# Side-chain swaps in a nanobody against a Metabacillus DUF2283 protein

Target, a DUF2283 domain-containing protein from Metabacillus: MKAKLSYDSEADMGYIYLNANKEISIDLTEELEVNAFISIDIDKKKTIEGIELSADEAAGLRDLLYKGETYTKTDHPYLKTGHGFSLRISEKAVKSRYRVSGVTFCFAEDEYKGFIGIDLDIPEELS

Starting nanobody: QLQLQESGPGLVKPSETLSLTCTVSGGSSIADHHIWGWIRQPPGKGLEWIGDILGLSSADYNPSLENRVTISVDTSKNQFSLKLSSVTAADTAVYYCARWRPGGRRAGDFDVRGQGTLVTVSS

Backbone model:
């Protein structure tokens, strides 16, 4: 499953689209409580539709040019069903995690620094 | 300086395929990490997002058009194209190619746009 990532080196800003439909309305943008260089775009249903990375937290996206980024299956007890999808923009090991609304933000350093990716809960299906 | 230029026929017959090409010049590669794509503005109406592509990734399309639209890339010419099949008079519009900033979503959130080309669907 391919990720939709955007990065602008002049602005030193990156973005992860969590929904391929760009016409989704964003109700609110908030900085993460634990890391002001990461913001989330939230729709009216309180679903995170996108993640903005700025400054040093965006740097990992620069190295992704032409590699093709893909979500991979992952299993962790902290995920809602124990199963989900991971996106990594670095090979560094995870040292800290912060969860918001079905998204786990993963960092290479303690205290939620050095963003390296996300883990996504599998959405519940009706059938 | 980055420039985007639309080219293609300005008149298309109903039921045929509208075909446009965007040529990017001025140093930027369409295989970079920006979002590149197409928007249109029908007469007297607002901008409508048609679809986009990230580098060589799969395209994403407006759900209202997705069964009739294809966006493709020719990196050797630094060009990307639009094909819209089975056109009707409702597809008459000014068509623009564009690049979006990170996080850009709406048709008007582009940071660079071409001059636009009018395509008229008429017998």
């Amino acid at each position: 499953m391919k990720a939709k990532l955007s990065y602008d080196s002049e602005a030193d800003m990156g973005y992860i689209y969590l929904n391929a439909n760009k016409e989704i309305s964003i109700d609110l943008t908030e900085e993460l409580e634990v890391n002001a260089f990461i913001s989330i775009d939230i729709d009216k249903k309180k679903t995170i539709e996108g993640i903005e990375l700025s400054a040093d937290e965006a740097a990992g996206l620069r190295d992704l040019l032409y590699k093709g980024e893909t979500y991979t299956k992952t299993d962790h007890p902290y995920l809602k069903t124990g199963h989900g999808f991971s996106l990594r923009i670095s090979e560094k090991a995870v040292k800290s995690r912060y969860r918001v609304s079905g998204v786990t933000f993963c960092f290479a350093e303690d205290e939620y620094k050095g963003f390296i990716g996300i883990d996504l809960d599998i959405p519940e299906e009706l059938s | 300086q980055l420039q985007l230029q639309e080219s293609g026929p300005g008149l298309v017959k109903p039921s045929e395929t509208l075909s446009l090409t965007c040529t990017v010049s001025g140093g930027s590669s369409i295989a970079d990490h920006h979002i590149w794509g197409w928007i249109r503005q029908p007469p007297g109406k607002g901008l409508e997002w048609i679809g986009d592509i990230l580098g060589l990734s799969s395209a994403d399309y407006n759900p209202s058009l997705e069964n009739r639209v294809t966006i493709s890339v020719d990196t050797s010419k630094n060009q990307f194209s639009l094909k819209l099949s089975s056109v009707t008079a409702a597809d008459t519009a000014v068509y623009y190619c564009a690049r979006w900033r990170p996080g850009g979503r709406r048709a008007g959130d582009f940071d660079v746009r071409g001059q636009g080309t009018l395509v008229t669907v008429s017998s």

The site on the target spans strands carrying Ser6, Tyr7, Asp8, Tyr15 and Tyr17, loops carrying Lys4 and Lys22, and a helix carrying Leu65 and Tyr66. Numbering is sequential along each chain and follows no antibody scheme. All structures and outcomes here are computed, and none has been tested experimentally.

Each variant is compared with the parent sequence, the best design up to that point.

## R105Y

Binder Arg105 in CDR3 hydrogen-bonds to target Tyr15 and the Glu49 backbone, and lies against Tyr17, Lys22, Ile26 and Glu49. What does tyrosine do here?

Prediction: The swap is expected to hurt. Tyrosine keeps both hydrogen bonds and adds packing with target Tyr15 and Ile24, but leaves Lys22. Its long, rigid side chain may fit less comfortably than flexible arginine.

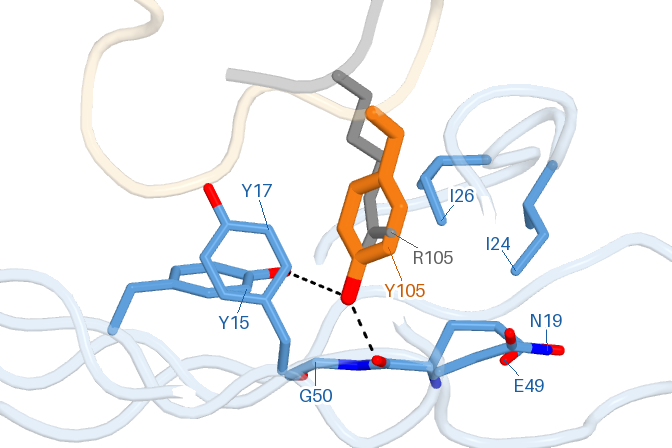
R105Y near target Tyr15, Tyr17 and Glu49, with the old side chain gray, the new one orange and target residues blue. Each close-up shows one of several predicted models, with close polar atoms joined by dashes; some don't hold up in repeat predictions, and the text doesn't count them.

## A31D

Binder Ala31 in CDR1 rests against target Tyr66. How does aspartate compare?

Prediction: The modelled interaction gets weaker. Asp31 makes no lasting contact, and binder His33 stops packing against target Tyr7. A carboxylate probably suits the aromatic surface less well than a methyl group does.

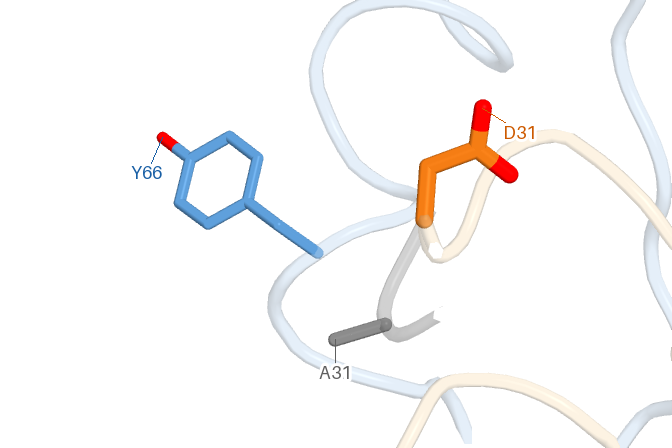
A31D beside target Tyr66.

## D32M and L54M

Binder Asp32 in CDR1 grazes target Tyr66, while binder Leu54 in CDR2 sits on target Lys4 and Leu5. What if both become methionine?

Prediction: The pair is predicted to impair binding severely. Met32 leans on target Tyr66 and Met54 keeps leucine's partners, but the nanobody shifts. Binder His33 loses its backbone hydrogen bond to target Ser6 and its contact with Leu65, and binder Pro102 leaves target Ser6. Either longer side chain could be displacing the loops.

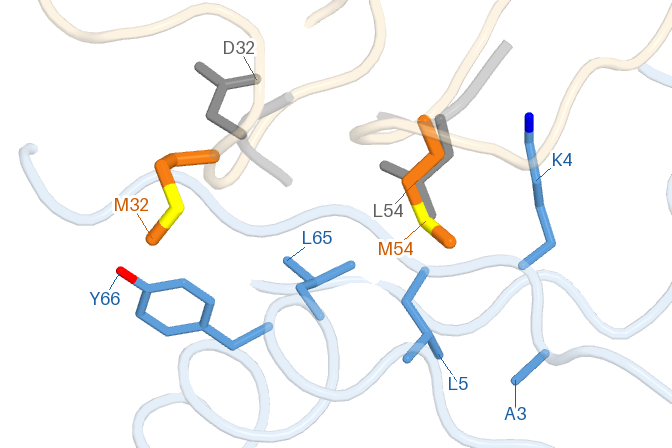
D32M and L54M with target Lys4, Leu5 and Tyr66.

## S29L

Binder Ser29 in CDR1 has no regular partner on the target. What does leucine change?

Prediction: Predicted binding stays about level, so the swap is not kept. Leu29 also stays off the target. Binder Asp32 now touches target Tyr7 and Asp8, but repulsion between the aspartates may cancel any benefit.

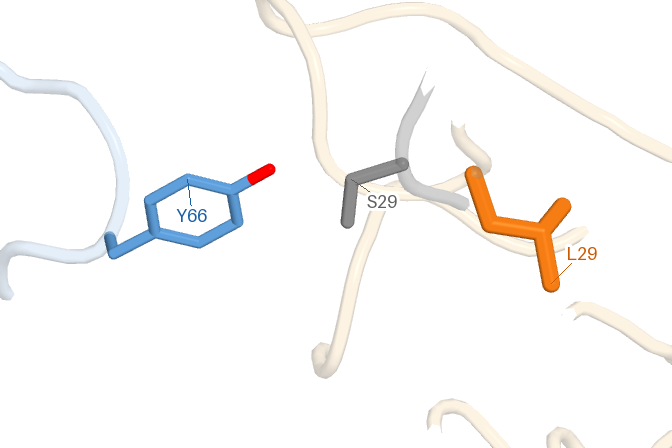
S29L with target Tyr66.

## D111R

Binder Asp111 in CDR3 makes no consistent target contact. What follows from reversing its charge?

Prediction: This is predicted to diminish binding. Arg111 forms salt bridges with target Asp8 and Glu10, and hydrogen bonds appear elsewhere. However, binder His33 loses its backbone bonds to target Ser6 and Tyr7 and its packing with Tyr7, which may outweigh the gains.

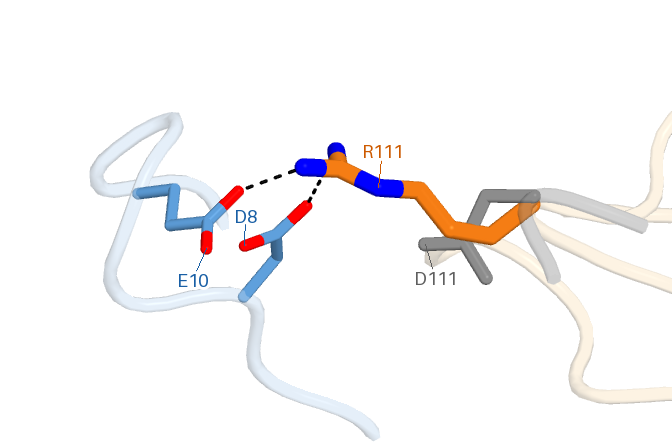
D111R with target Asp8 and Glu10.

## H34Y and I35E

In CDR1, binder His34 touches target Asp8, and binder Ile35 touches target Lys4, Ser6 and Tyr17. How do tyrosine and glutamate fare?

Prediction: The modelled interaction is essentially unchanged, and the parent sequence stays. Tyr34 only brushes target Asp8 and Glu10, which form salt bridges with binder Arg101. Glu35 pairs with target Lys4 and Lys22 and hydrogen-bonds to Tyr17. These gains may be offset as binder His33 loses backbone bonds to target Ser6 and Tyr7, and binder Pro102 leaves target Met13.

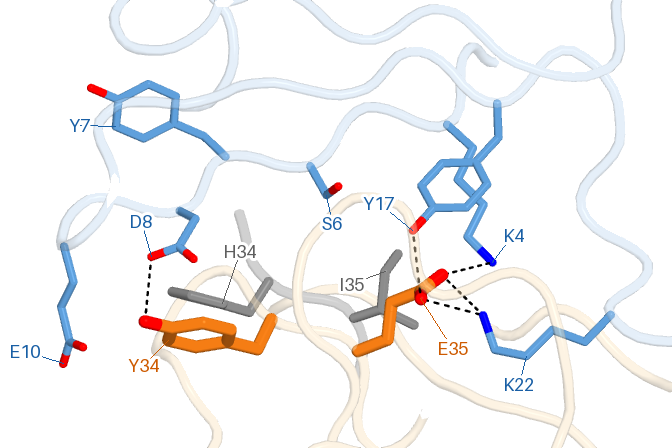
H34Y and I35E among target Lys4, Asp8, Tyr17 and Lys22.

## G103S and R105D

The backbone of binder Gly103 in CDR3 hydrogen-bonds to target Tyr17, while binder Arg105 reaches target Tyr15 and Glu49. What happens with serine and aspartate?

Prediction: Together they are expected to hurt greatly, and the nanobody cannot be placed reliably. Serine may crowd the loop, or aspartate may repel target Glu49; the effects cannot be separated.

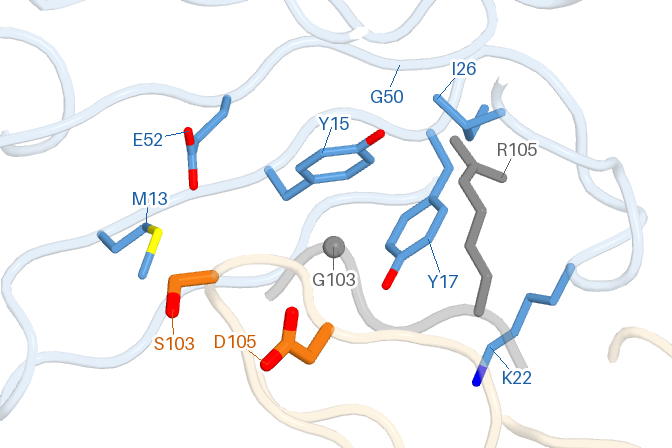
G103S and R105D laid onto the parent sequence's pose, near target Tyr15, Tyr17 and Ile26.

## D60Q and W100D

Binder Asp60 in CDR2 forms a salt bridge with target Lys4 and touches Ala20. Binder Trp100 in CDR3 lies against target Lys22. What do glutamine and aspartate bring?

Prediction: The modelled interaction gets much weaker, with no dependable binding arrangement. Losing the salt bridge, the broad ring against lysine, or both could be responsible.

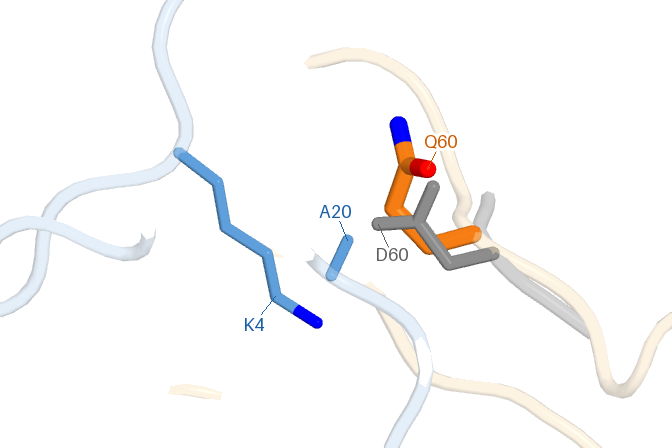
D60Q with target Lys4 and Ala20.

## S58M

Binder Ser58 in CDR2 hardly reaches target Lys2. Does methionine make a difference?

Prediction: Expected binding is about the same, so serine stays. Met58 lies along target Lys2 and Lys4, while binder Arg105 trades its hydrogen bond to target Tyr15 for one to the Asn19 backbone. Packing against flexible lysines may be worth little here.

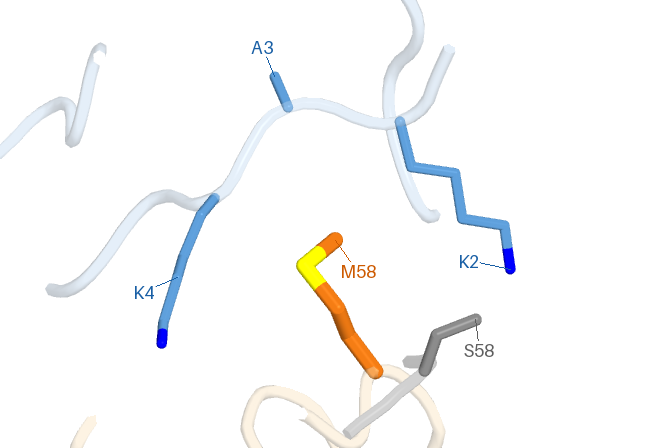
S58M beside target Lys2 and Lys4.

## R105H

Binder Arg105 stretches across target Tyr17, Lys22, Ile26 and Glu49 and hydrogen-bonds to Tyr15. How does histidine fare?

Prediction: The swap is predicted to boost binding and joins the parent sequence. His105 keeps the bond to target Tyr15, nestles among Tyr15, Tyr17, Ile24, Ile26 and Glu49, and pairs backbone to backbone with Glu23 and Ile24. Binder Arg101 and Ala107 gain backbone bonds to target Tyr17 and Lys22 respectively, though some contacts with target Ser6 and Tyr7 go. Tyrosine had the same packing partners, so histidine's advantage may be a compact ring that lets the backbones meet.

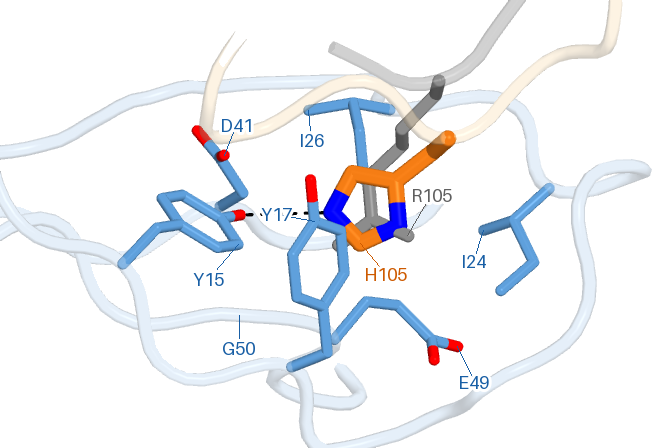
R105H among target Tyr15, Tyr17, Ile24, Ile26 and Glu49.

## G103L and A107E

In CDR3, binder Gly103 and Ala107 make backbone hydrogen bonds to target Tyr17 and Lys22 respectively. What if they become leucine and glutamate?

Prediction: The pair is predicted to diminish binding sharply, and no trustworthy pose emerges. Leucine may lack room beside target Tyr17, although glutamate could also contribute.

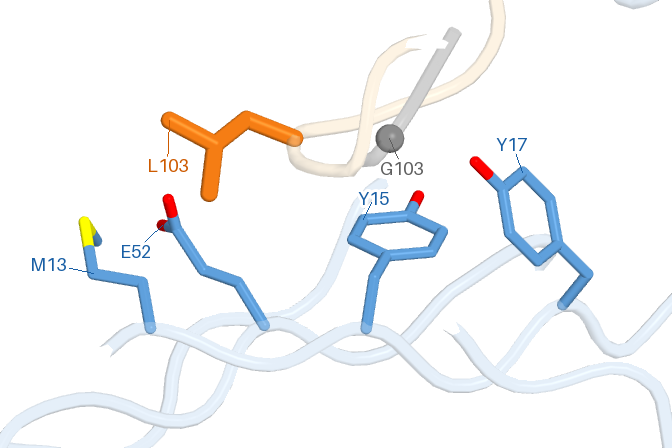
G103L near target Met13, Tyr15 and Tyr17.

## P102V

Binder Pro102 in CDR3 now contacts target Asp8 and Met13. What is the effect of valine?

Prediction: The modelled interaction gets stronger, and P102V is carried forward. Valine keeps both partners and adds target Tyr7 and Tyr15, suggesting that its branched, nonpolar side chain fills this patch better. Binder Ser58 gains a hydrogen bond to target Lys2, while binder Ile35 leaves target Ser6 and binder Arg101 loses its bond to target Tyr17.

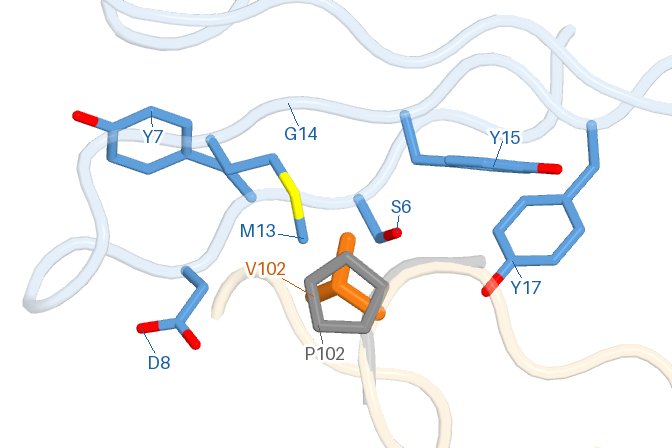
P102V among target Tyr7, Asp8, Met13 and Tyr15.

## H33S

Binder His33 in CDR1 pairs its backbone with that of target Tyr7, touches Tyr7, Leu65 and Tyr66, and hydrogen-bonds to Tyr66. How does serine compare?

Prediction: Computed binding holds roughly steady, and histidine stays. Serine gives up target Tyr66 but keeps the other contacts and adds hydrogen bonds to Ser6 and the Tyr7 backbone, which plausibly compensate.

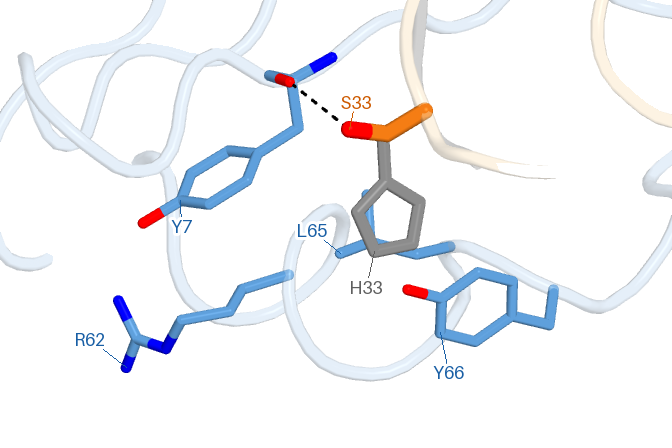
H33S with target Tyr7, Leu65 and Tyr66.

## S58D and H105Y

Binder Ser58 hydrogen-bonds to target Lys2, and binder His105 to target Tyr15 and the Glu23 and Ile24 backbones. What do aspartate and tyrosine do?

Prediction: They are expected to hurt substantially. Asp58 loses touch with the target, and binder Asp60 loses a salt bridge to target Lys2. Tyr105 exchanges histidine's hydrogen bonds for ones to the target's Glu49 and Gly50 backbones, and binder Ala107 loses its bond to target Lys22. The larger ring may disrupt backbone pairing, but neither swap is tested alone.

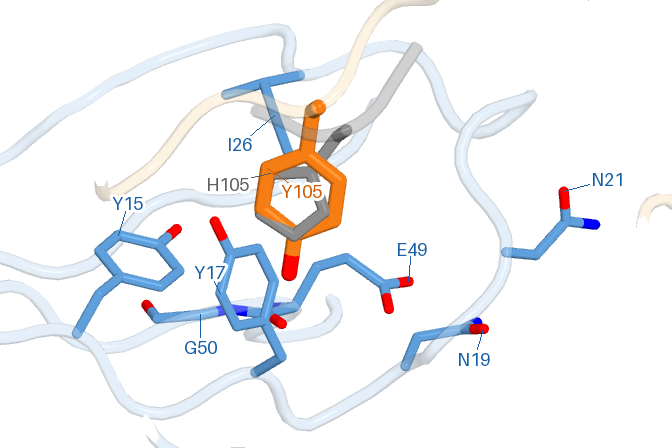
H105Y near target Tyr15, Tyr17, Glu49 and Gly50.

## H33V

Binder His33 lies against target Tyr7, Leu65 and Tyr66, hydrogen-bonding to the last. What happens with valine?

Prediction: The swap is predicted to impair binding. Valine preserves the packing and the backbone pairing with target Tyr7, but not the bond to Tyr66, and binder Leu54 leaves target Lys4. Unlike serine, it adds no replacement hydrogen bond, which may explain the difference.

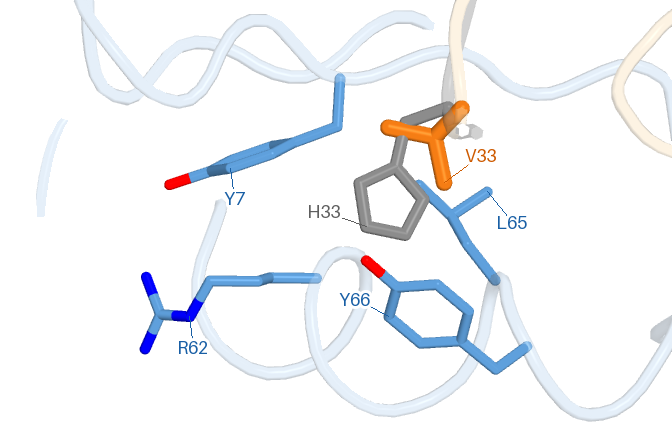
H33V with target Tyr7, Leu65 and Tyr66.

## G103K

Binder Gly103 meets target Tyr17 through its backbone. How does lysine fare there?

Prediction: The modelled interaction gets far weaker, and the nanobody's placement becomes uncertain. This single swap suggests that the loop needs glycine's small size or unusual backbone freedom.

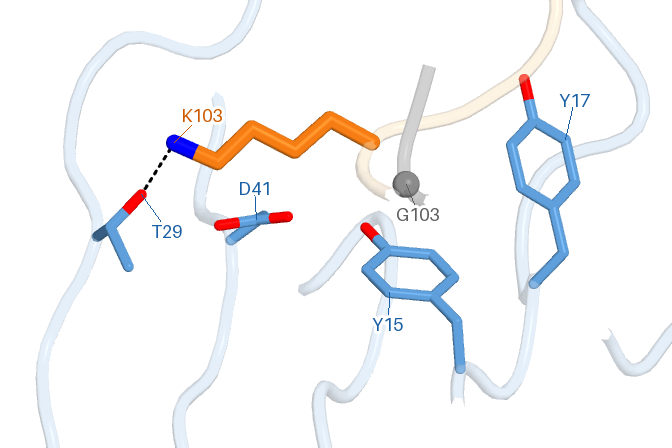
G103K near target Tyr15, Tyr17 and Asp41.

## H33Y and G103L

Binder His33 contacts target Tyr7, Leu65 and Tyr66, while binder Gly103 bonds to target Tyr17. What comes of tyrosine and leucine?

Prediction: The pair is predicted to diminish binding greatly, leaving no credible pose. Losing glycine is the likely cause, given the other variants at 103, but tyrosine's share is unknown.

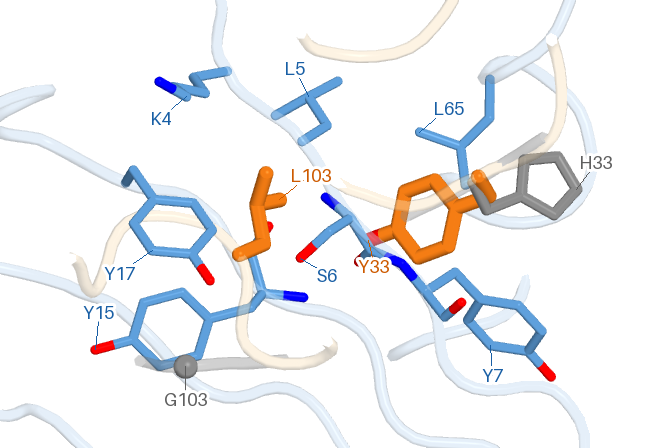
H33Y and G103L laid onto the parent sequence's pose, near target Tyr7, Tyr17 and Leu65.

## I35T and R106S

Binder Ile35 rests on target Lys4 and Tyr17, while binder Arg106 in CDR3 skims target Lys22 and Ile24. What do threonine and serine change?

Prediction: The pair is predicted to improve binding, and both swaps are kept. Thr35 trades isoleucine's packing for a hydrogen bond to target Lys22, while Ser106 remains peripheral. Target Glu23 gains packing and a backbone hydrogen bond from binder framework Trp49, and loses a bond to binder Asn62. A small polar group may suit the nearby lysine, though either swap could supply the gain.

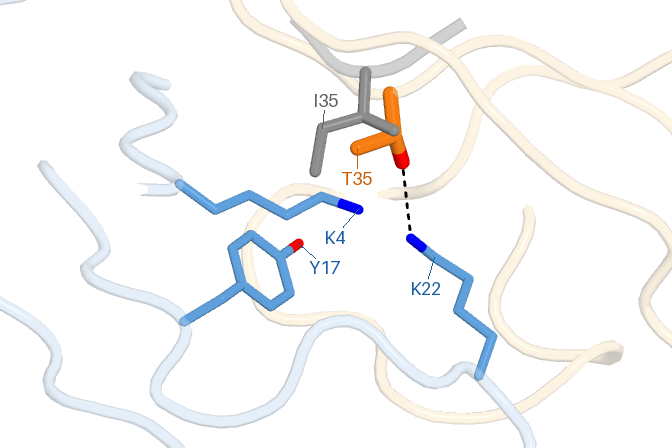
I35T with target Lys4, Tyr17 and Lys22.

## The resulting design

The best design carries I35T, P102V, R105H and R106S: QLQLQESGPGLVKPSETLSLTCTVSGGSSIADHHTWGWIRQPPGKGLEWIGDILGLSSADYNPSLENRVTISVDTSKNQFSLKLSSVTAADTAVYYCARWRVGGHSAGDFDVRGQGTLVTVSS

It is predicted to bind far better than the starting nanobody, with a confidently modelled interface.

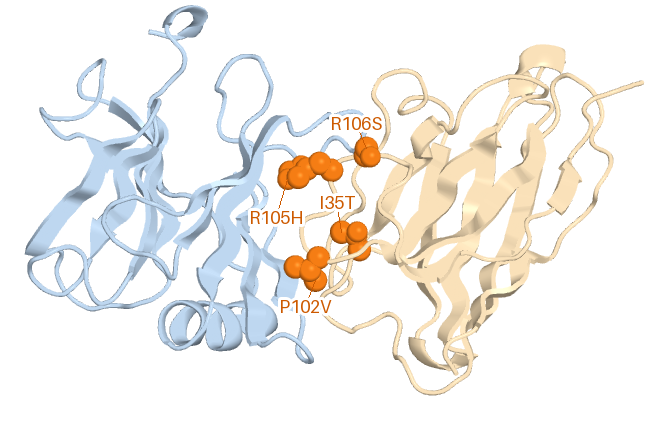
The whole final complex, with the target pale blue, the binder pale orange and side chains that differ from the start as orange spheres.

## What this target wants

The predictions favor a CDR3 that lies close against target Tyr15, Tyr17 and the Lys22 to Ile24 loop. In the binder, that means nonpolar valine at 102, glycine at 103 and compact histidine at 105, supported by backbone bonds from Gly104 and Ala107. At binder position 33, they favor histidine or serine over valine, with the backbone paired to target Tyr7.

The target's lysines are met by acidic binder Asp52 and Asp60, polar Thr35 and Ser58, and packing from Trp49, Leu54 and Trp100, although most of these are not tested individually.

The predictions disfavor replacing binder Gly103, or placing tyrosine at 105, aspartate at 31 or arginine at 111. They also disfavor D32M with L54M, and D60Q with W100D. New salt bridges bring no predicted gain in the variants that lose backbone pairing with target Tyr7.